Interviewer: The site on RsfS, the ribosomal silencing factor from Candidatus Finniella inopinata, mixes aromatic and aliphatic side chains with charged ones, across strands, loops and helices. How does a 91-residue minibinder cover the oily parts while accommodating the polar groups?

The target sequence is: MVTLSPPELIELITEILDDRKALDIVILDLKDRGAIVDYMIIASATSGRQVGALADTLSQSLKQRGILPVVEGMAQADWVLVDAGDVWVHIFKPDIRLFYNLEKMWSGAQVPSDLIVA

The starting binder is: SREVEKLEKAIEELRRFFEENPELAEKYKRVFDLAENVFEYLFEGVKRGEIKDFERRVERWAFIFALLVANHGVKEEVRELFERLFEKLLQ

Predicted starting complex, target first:
């Protein structure tokens, strides 16, 4: 089993999301902020089909690296959470993302994706 | 199963709150609709033997609902409701 560091895992995930045309990718560093997870990645997809496709591609790619993710919300396809352990990935349709606005509480926790890619 | 019974009670409690507090239920309808959908999704998944690690799944949704509640500035009664619902699911 290959263990990826959080920066490596974030880089892998963001590369997959970007490669598959996810939009507005945001990374939140939640360490020491009362969260039960260290990082969240939030991205937009243009349709329910793309939400599902991104989640499936992420899951497949993570499994190829020995990471067994848990996927929540596939049946609705408006919002999917991919739990990759230390990192949770949220994929939303844009209007759903704006409404729930999970990143609002931690707007100061956003990390530029190029800073994590090291 | 024990998880099915907990989820049935959570759905019943959510619906009872809706009936008893129609103004709050209407004001926060989208959050309540999501909660009902999530609990029904988990309920059906558990019944079919499709949910692995029930506690972890509930923990993820509990955290997400804490965020939603905080982001929407809900009344204390709504915050307490969701805390109670998820606490009982995790017991």
């Amino acid at each position: 089993m290959v263990t990826l560091s959080p920066p490596e895992l974030i880089e892998l995930i963001t590369e997959i999301l970007d490669d598959r045309k996810a939009l507005d990718i945001v990374i939140l560093d939640l360490k020491d902020r009362g969260a039960i997870v260290d990082y969240m990645i939030i991205a937009s997809a243009t349709s329910g089909r793309q939400v599902g496709a991104l989640a499936d591609t992420l899951s497949q790619s993570l499994k190829q690296r020995g990471i067994l993710p848990v996927v929540e919300g596939m049946a609705q396809a408006d919002w999917v959470l991919v739990d990759a352990g230390d990192v949770w990935v949220h994929i939303f349709k844009p209007d759903i993302r704006l409404f729930y606005n999970l990143e609002k509480m931690w707007s100061g926790a956003q990390v530029p994706s190029d800073l994590i890619v090291a | 199963s024990r998880e099915v019974e907990k989820l049935e009670k959570a759905i019943e409690e959510l619906r009872r709150f809706f009936e008893e507090n129609p103004e709050l239920a209407e004001k926060y309808k989208r959050v309540f609709d999501l909660a009902e959908n999530v609990f029904e999704y988990l309920f059906e998944g558990v019944k079919r033997g499709e949910i692995k690690d029930f506690e972890r799944r509930v923990e993820r949704w509990a955290f997400i609902f804490a965020l939603l509640v905080a982001n929407h500035g809900v009344k204390e009664e709504v915050r307490e409701l969701f805390e109670r619902l998820f606490e009982k699911l995790l017991q």

Designer: It begins with its third helix lying across the site and its second helix alongside. All structures and binding effects here are predictions from computer-modelled interfaces, not measurements. Each variant is built on the incumbent, the best design so far, and compared with it.

Interviewer: What does I64->V do in the binder's third helix?

Designer: It is expected to make little difference, so the incumbent stays. The isoleucine only grazes the target's W79, L81 and H90, which may leave little to lose. The valine variant has no reliable modelled placement, so its contacts are unknown.

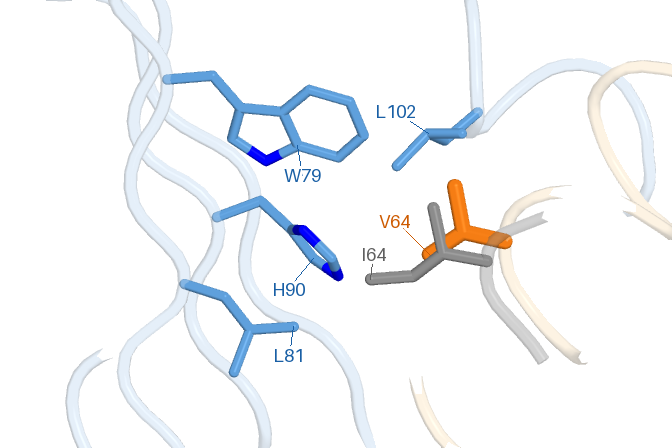
I64->V is shown near target W79, L81, H90 and L102, with the old side chain gray, the new one orange and target residues blue. Dashes in these pictures mark polar contacts in a single prediction; the text counts only contacts that most of the models share.

Interviewer: And R56->K + R60->L, in the same helix?

Designer: That pair is expected to hurt and is dropped. Binder R56 just brushes target G85, whereas R60 forms salt bridges with the target's E72 and D83 and rests against its L81 and W88. Leucine cannot pair with acids, a plausible cost, but the changes come together and the variant's placement is uncertain.

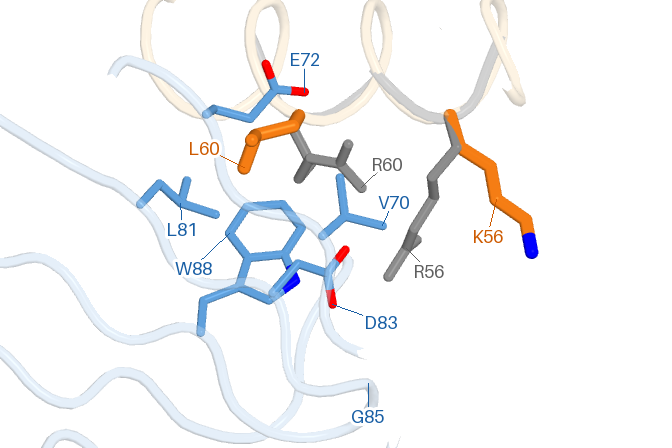
R56->K + R60->L is overlaid on the earlier design's pose, near target E72, L81, D83, G85 and W88.

Interviewer: What about R60->K alone?

Designer: This is expected to help, and it becomes the incumbent. Lysine keeps the salt bridges to target E72 and D83, while its hydrocarbon stem lies against L81 and W88. Elsewhere, binder L34 gains contact with target M74. The smaller charged tip may fit better, though such similar contacts don't establish why.

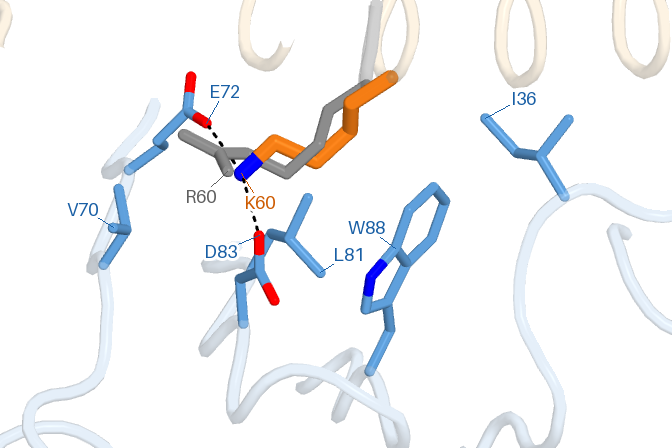
R60->K is shown with target I36, V70, E72, L81, D83 and W88.

Interviewer: How does R30->K fare in the second helix?

Designer: The expected effect is neutral, and arginine stays. Both residues touch target F99 and hydrogen-bond through the backbone to Y100. Lysine loses the salt bridge to target D95, and binder L34 and I64 lose contact with target M74 and W88, respectively. That salt bridge seems dispensable.

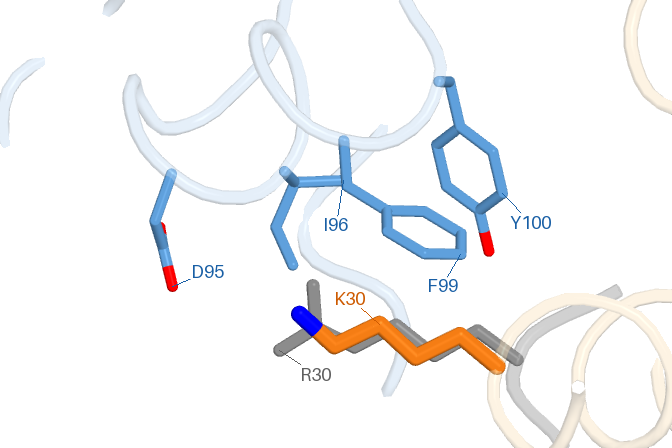
R30->K is shown with target D95, I96, F99 and Y100.

Interviewer: What happens with R57->L + L68->M?

Designer: They are expected to hurt badly, so neither is kept. Binder R57 pairs with target E72, and binder L68 nestles against target Y100 and L102. The variant removes a charge and trades a branched side chain for a more flexible one. Either could matter, and there is no dependable model of the complex to consult.

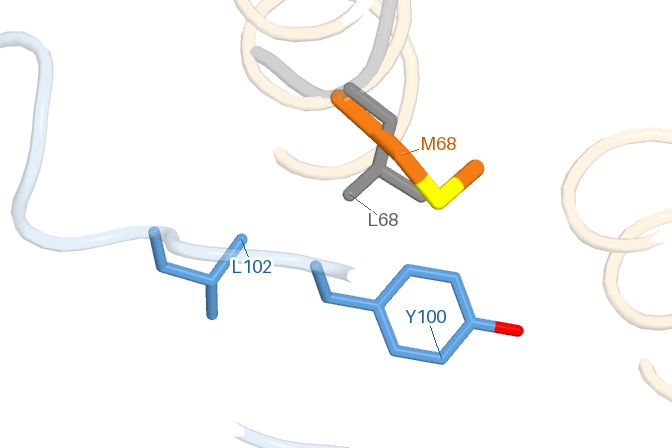
L68->M is overlaid on the earlier design's pose, beside target Y100 and L102.

Interviewer: And K60->L by itself?

Designer: It is expected to hurt a great deal, and lysine remains. The variant cannot be placed with confidence, but leucine has no way to replace the salt bridges to target E72 and D83. I infer that an oily group next to target L81 and W88 is not enough when those acids lose their partner.

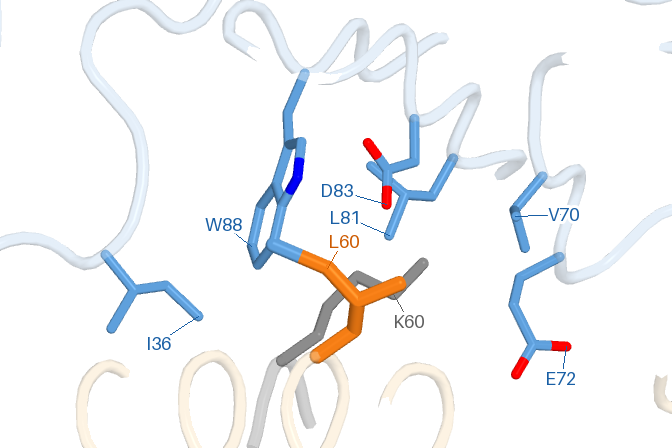
K60->L is shown with target I36, V70, E72, L81, D83 and W88.

Interviewer: What of R56->M + N71->F?

Designer: These are expected to hurt severely and are discarded. In the incumbent, binder R56 pairs with target D83 and hydrogen-bonds to the backbone of G85. Binder N71 bonds to the backbone of target Y100 and N101 and lies against K104. Nonpolar replacements cannot make those side-chain bonds. The variant's pose is unresolved, and the cost can't be divided between the changes.

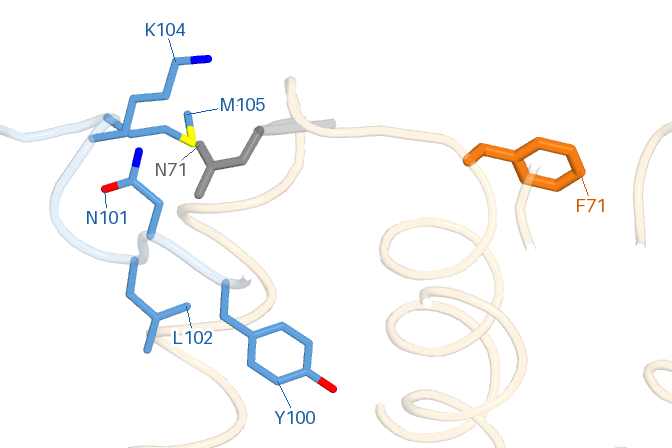
N71->F is overlaid on the earlier design's pose, among target Y100, N101, L102, K104 and M105.

Interviewer: How about V31->F + H72->R?

Designer: Together they are expected to leave binding about level, so the incumbent stands. In the binder's second helix, valine touches target F99, and phenylalanine reaches Y100 too. At binder position 72, arginine still touches target F99 but loses histidine's hydrogen bond to its backbone. A gain and a loss may cancel, although several other contacts also shift.

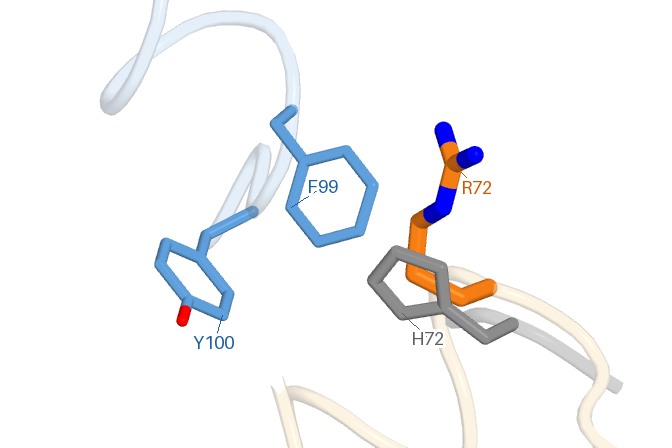
H72->R is shown beside target F99 and Y100.

Interviewer: And V31->F + A62->K?

Designer: This combination is expected to help, and both changes enter the incumbent. Binder F31 again meets target F99 and Y100, while neither alanine nor lysine at binder position 62 has a persistent target contact. Binder Y41 gains a hydrogen bond to target E72, while binder R57 and F63 lose some packing. The added aromatic contact is an attractive explanation, but lysine could act indirectly, so neither change gets sole credit.

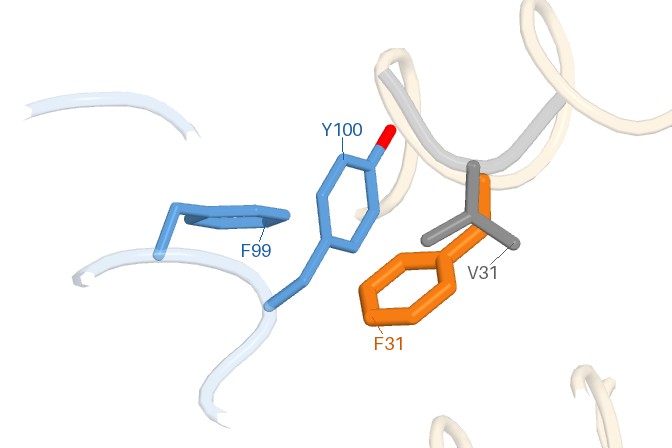
V31->F is shown beside target F99 and Y100.

Interviewer: What does N71->E bring?

Designer: It is expected neither to help nor to hurt, and asparagine stays. Glutamate still hydrogen-bonds to target N101 and lies against K104, though the backbone bond to K104 goes. Binder H72 gains a bond to the backbone of target Y100. The position seems to tolerate another polar group that can keep bonding here.

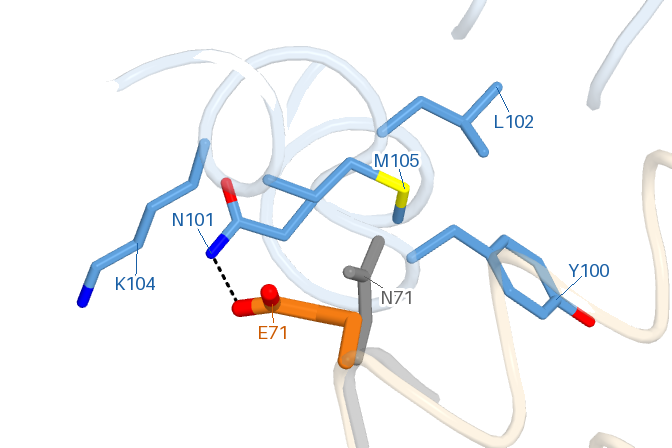
N71->E is shown with target Y100, N101, L102, K104 and M105.

Interviewer: What about Y41->E, in the second helix?

Designer: That is expected to help greatly, making it the new incumbent. Tyrosine touches and hydrogen-bonds to target E72. Glutamate also touches E72 but bonds to the backbone of target G73, while binder R57 and A70 gain packing with target E72 and L115, respectively. Putting two acids close together is normally unfavorable. The backbone bond and the adjusted fit may outweigh that, but the contacts don't fully explain so large a gain.

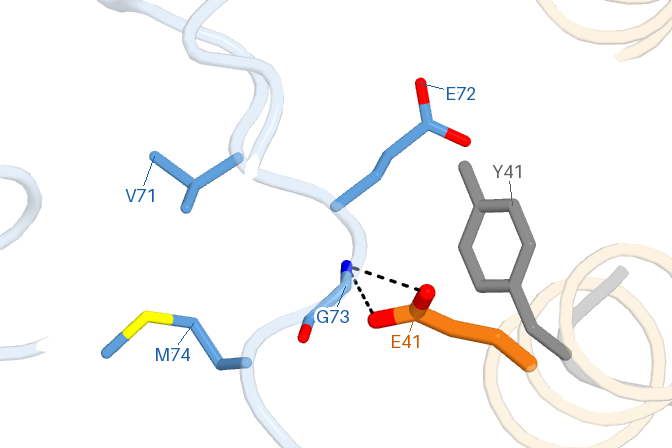
Y41->E is shown with target V71, E72, G73 and M74.

Interviewer: And W61->F, in the third helix?

Designer: It is expected to hurt sharply, so tryptophan is retained. Tryptophan hydrogen-bonds to target E72 and lies against E72, W79 and L81. Phenylalanine is smaller, has no ring NH to donate, and keeps only the packing with E72. Binder E41 and A70 lose packing as well. Both the reach and the hydrogen bond of tryptophan probably matter.

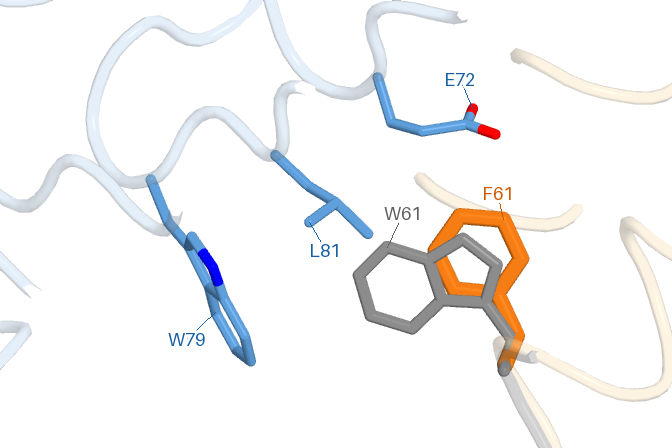
W61->F is shown with target E72, W79 and L81.

Interviewer: How does K60->F compare?

Designer: It is expected to hurt heavily, and is set aside. Lysine links target E72 and D83 while touching L81 and W88. The variant has no trustworthy pose, but phenylalanine, like leucine, is uncharged. The results at this position all point toward a need for positive charge.

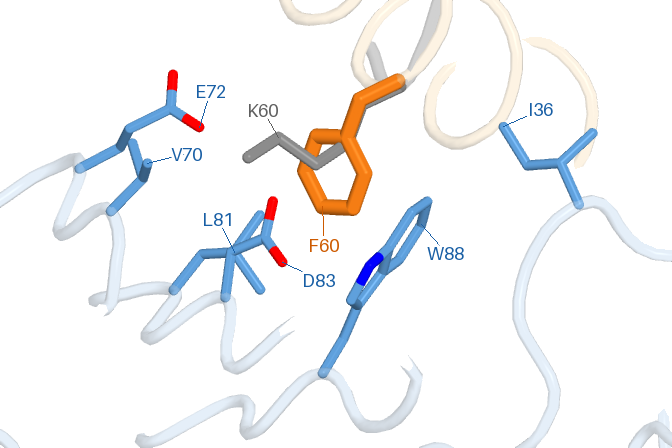
K60->F is overlaid on the earlier design's pose, among target I36, V70, E72, L81, D83 and W88.

Interviewer: What happens with I64->L?

Designer: No real difference is expected, and isoleucine stays. It now lies against target W79 and W88, whereas leucine meets W88 and H90, and binder A70 loses touch with target L115. Taken with the valine result, this suggests some freedom in the shape of the aliphatic side chain.

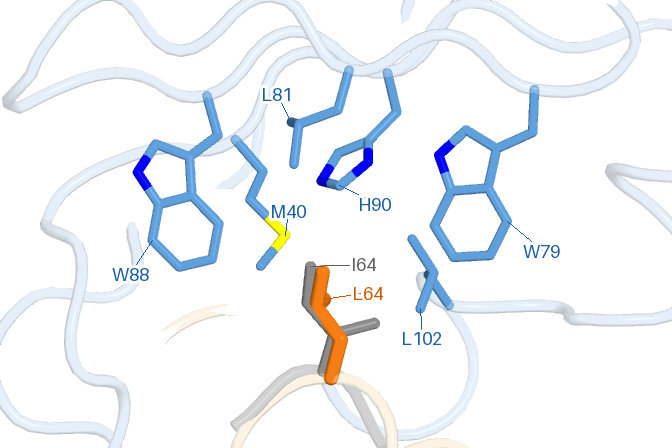
I64->L is shown with target M40, W79, L81, W88, H90 and L102.

Interviewer: And E41->R + R56->A?

Designer: The pair is expected to hurt substantially and is not kept. Binder R41 turns the like-charge encounter with target E72 into a salt bridge and still bonds to the backbone of G73. But binder A56 loses arginine's salt bridge to target D83, and binder N37, L68 and A70 lose contact with target Q76, W79 and L115, respectively. Either change could be responsible. An added salt bridge does not guarantee a better interface overall.

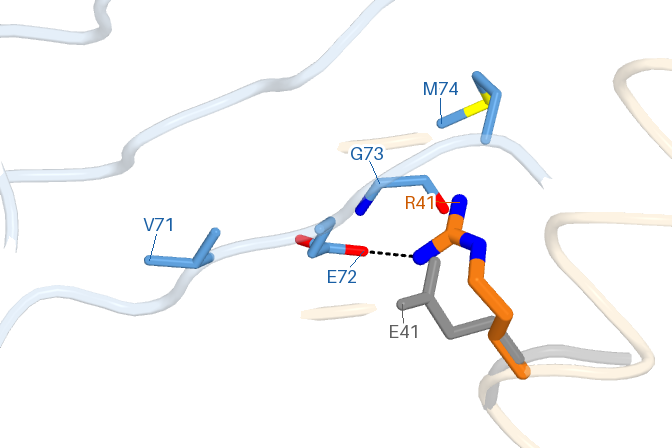
E41->R is shown with target V71, E72, G73 and M74.

Interviewer: What does F63->E do?

Designer: It is expected to hurt, so phenylalanine remains. The ring covers target A35, I36 and W88, while glutamate touches only I36, and binder A70 again loses target L115. A charged group probably suits this oily patch poorly, since it covers less and is costly to pull out of water.

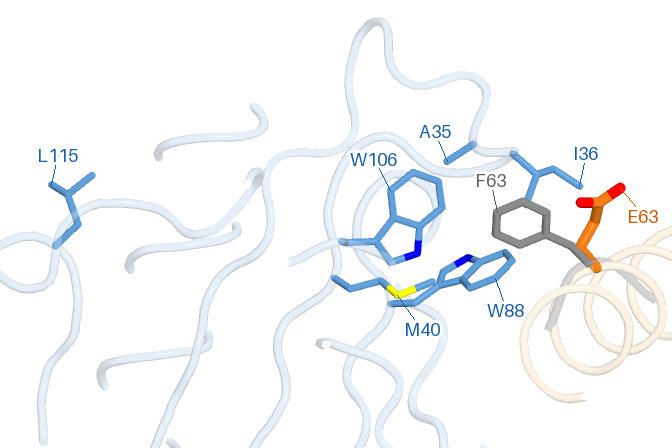
F63->E is shown with target A35, I36, M40, W88, W106 and L115.

Interviewer: Which design comes out best overall?

Designer: The one carrying V31->F + Y41->E + R60->K + A62->K. It is predicted to bind far better than the start, with a confidently modelled interface.

Its sequence is: SREVEKLEKAIEELRRFFEENPELAEKYKRFFDLAENVFEELFEGVKRGEIKDFERRVEKWKFIFALLVANHGVKEEVRELFERLFEKLLQ

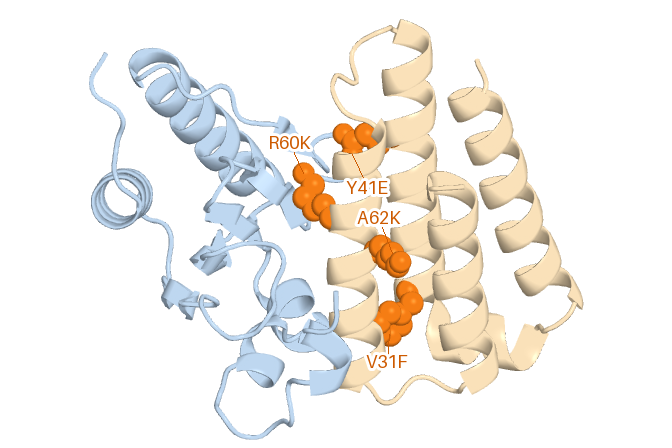
The final complex is shown with the target pale blue, the binder pale orange and the side chains that differ from the start as orange spheres.

Interviewer: So what does this target want from a binder?

Designer: The predictions favor positive charge facing the target's E72 and D83, above all at binder position 60, where lysine does better than arginine and nonpolar residues do poorly. Binder R56 and R57 add salt bridges, though neither is changed alone. Binder position 61 favors tryptophan, which both hydrogen-bonds and packs, and 63 favors phenylalanine over an acid. Binder position 41 prefers glutamate to tyrosine, despite the neighboring target acid.

Along the rest of the site, binder F31, L34, L67 and L68 supply nonpolar cover around the target's W79, F99, Y100, L102, M105 and W106, with their individual contributions unresolved. Binder N71 and H72 bond to the target's backbone, and 71 also accepts glutamate. Binder position 64 tolerates valine, leucine or isoleucine, and 30 takes either basic residue. The predictions argue against stripping charge from beside the target's acids, shrinking the binder's tryptophan, or putting an acid on the oily patch around target I36 and W88.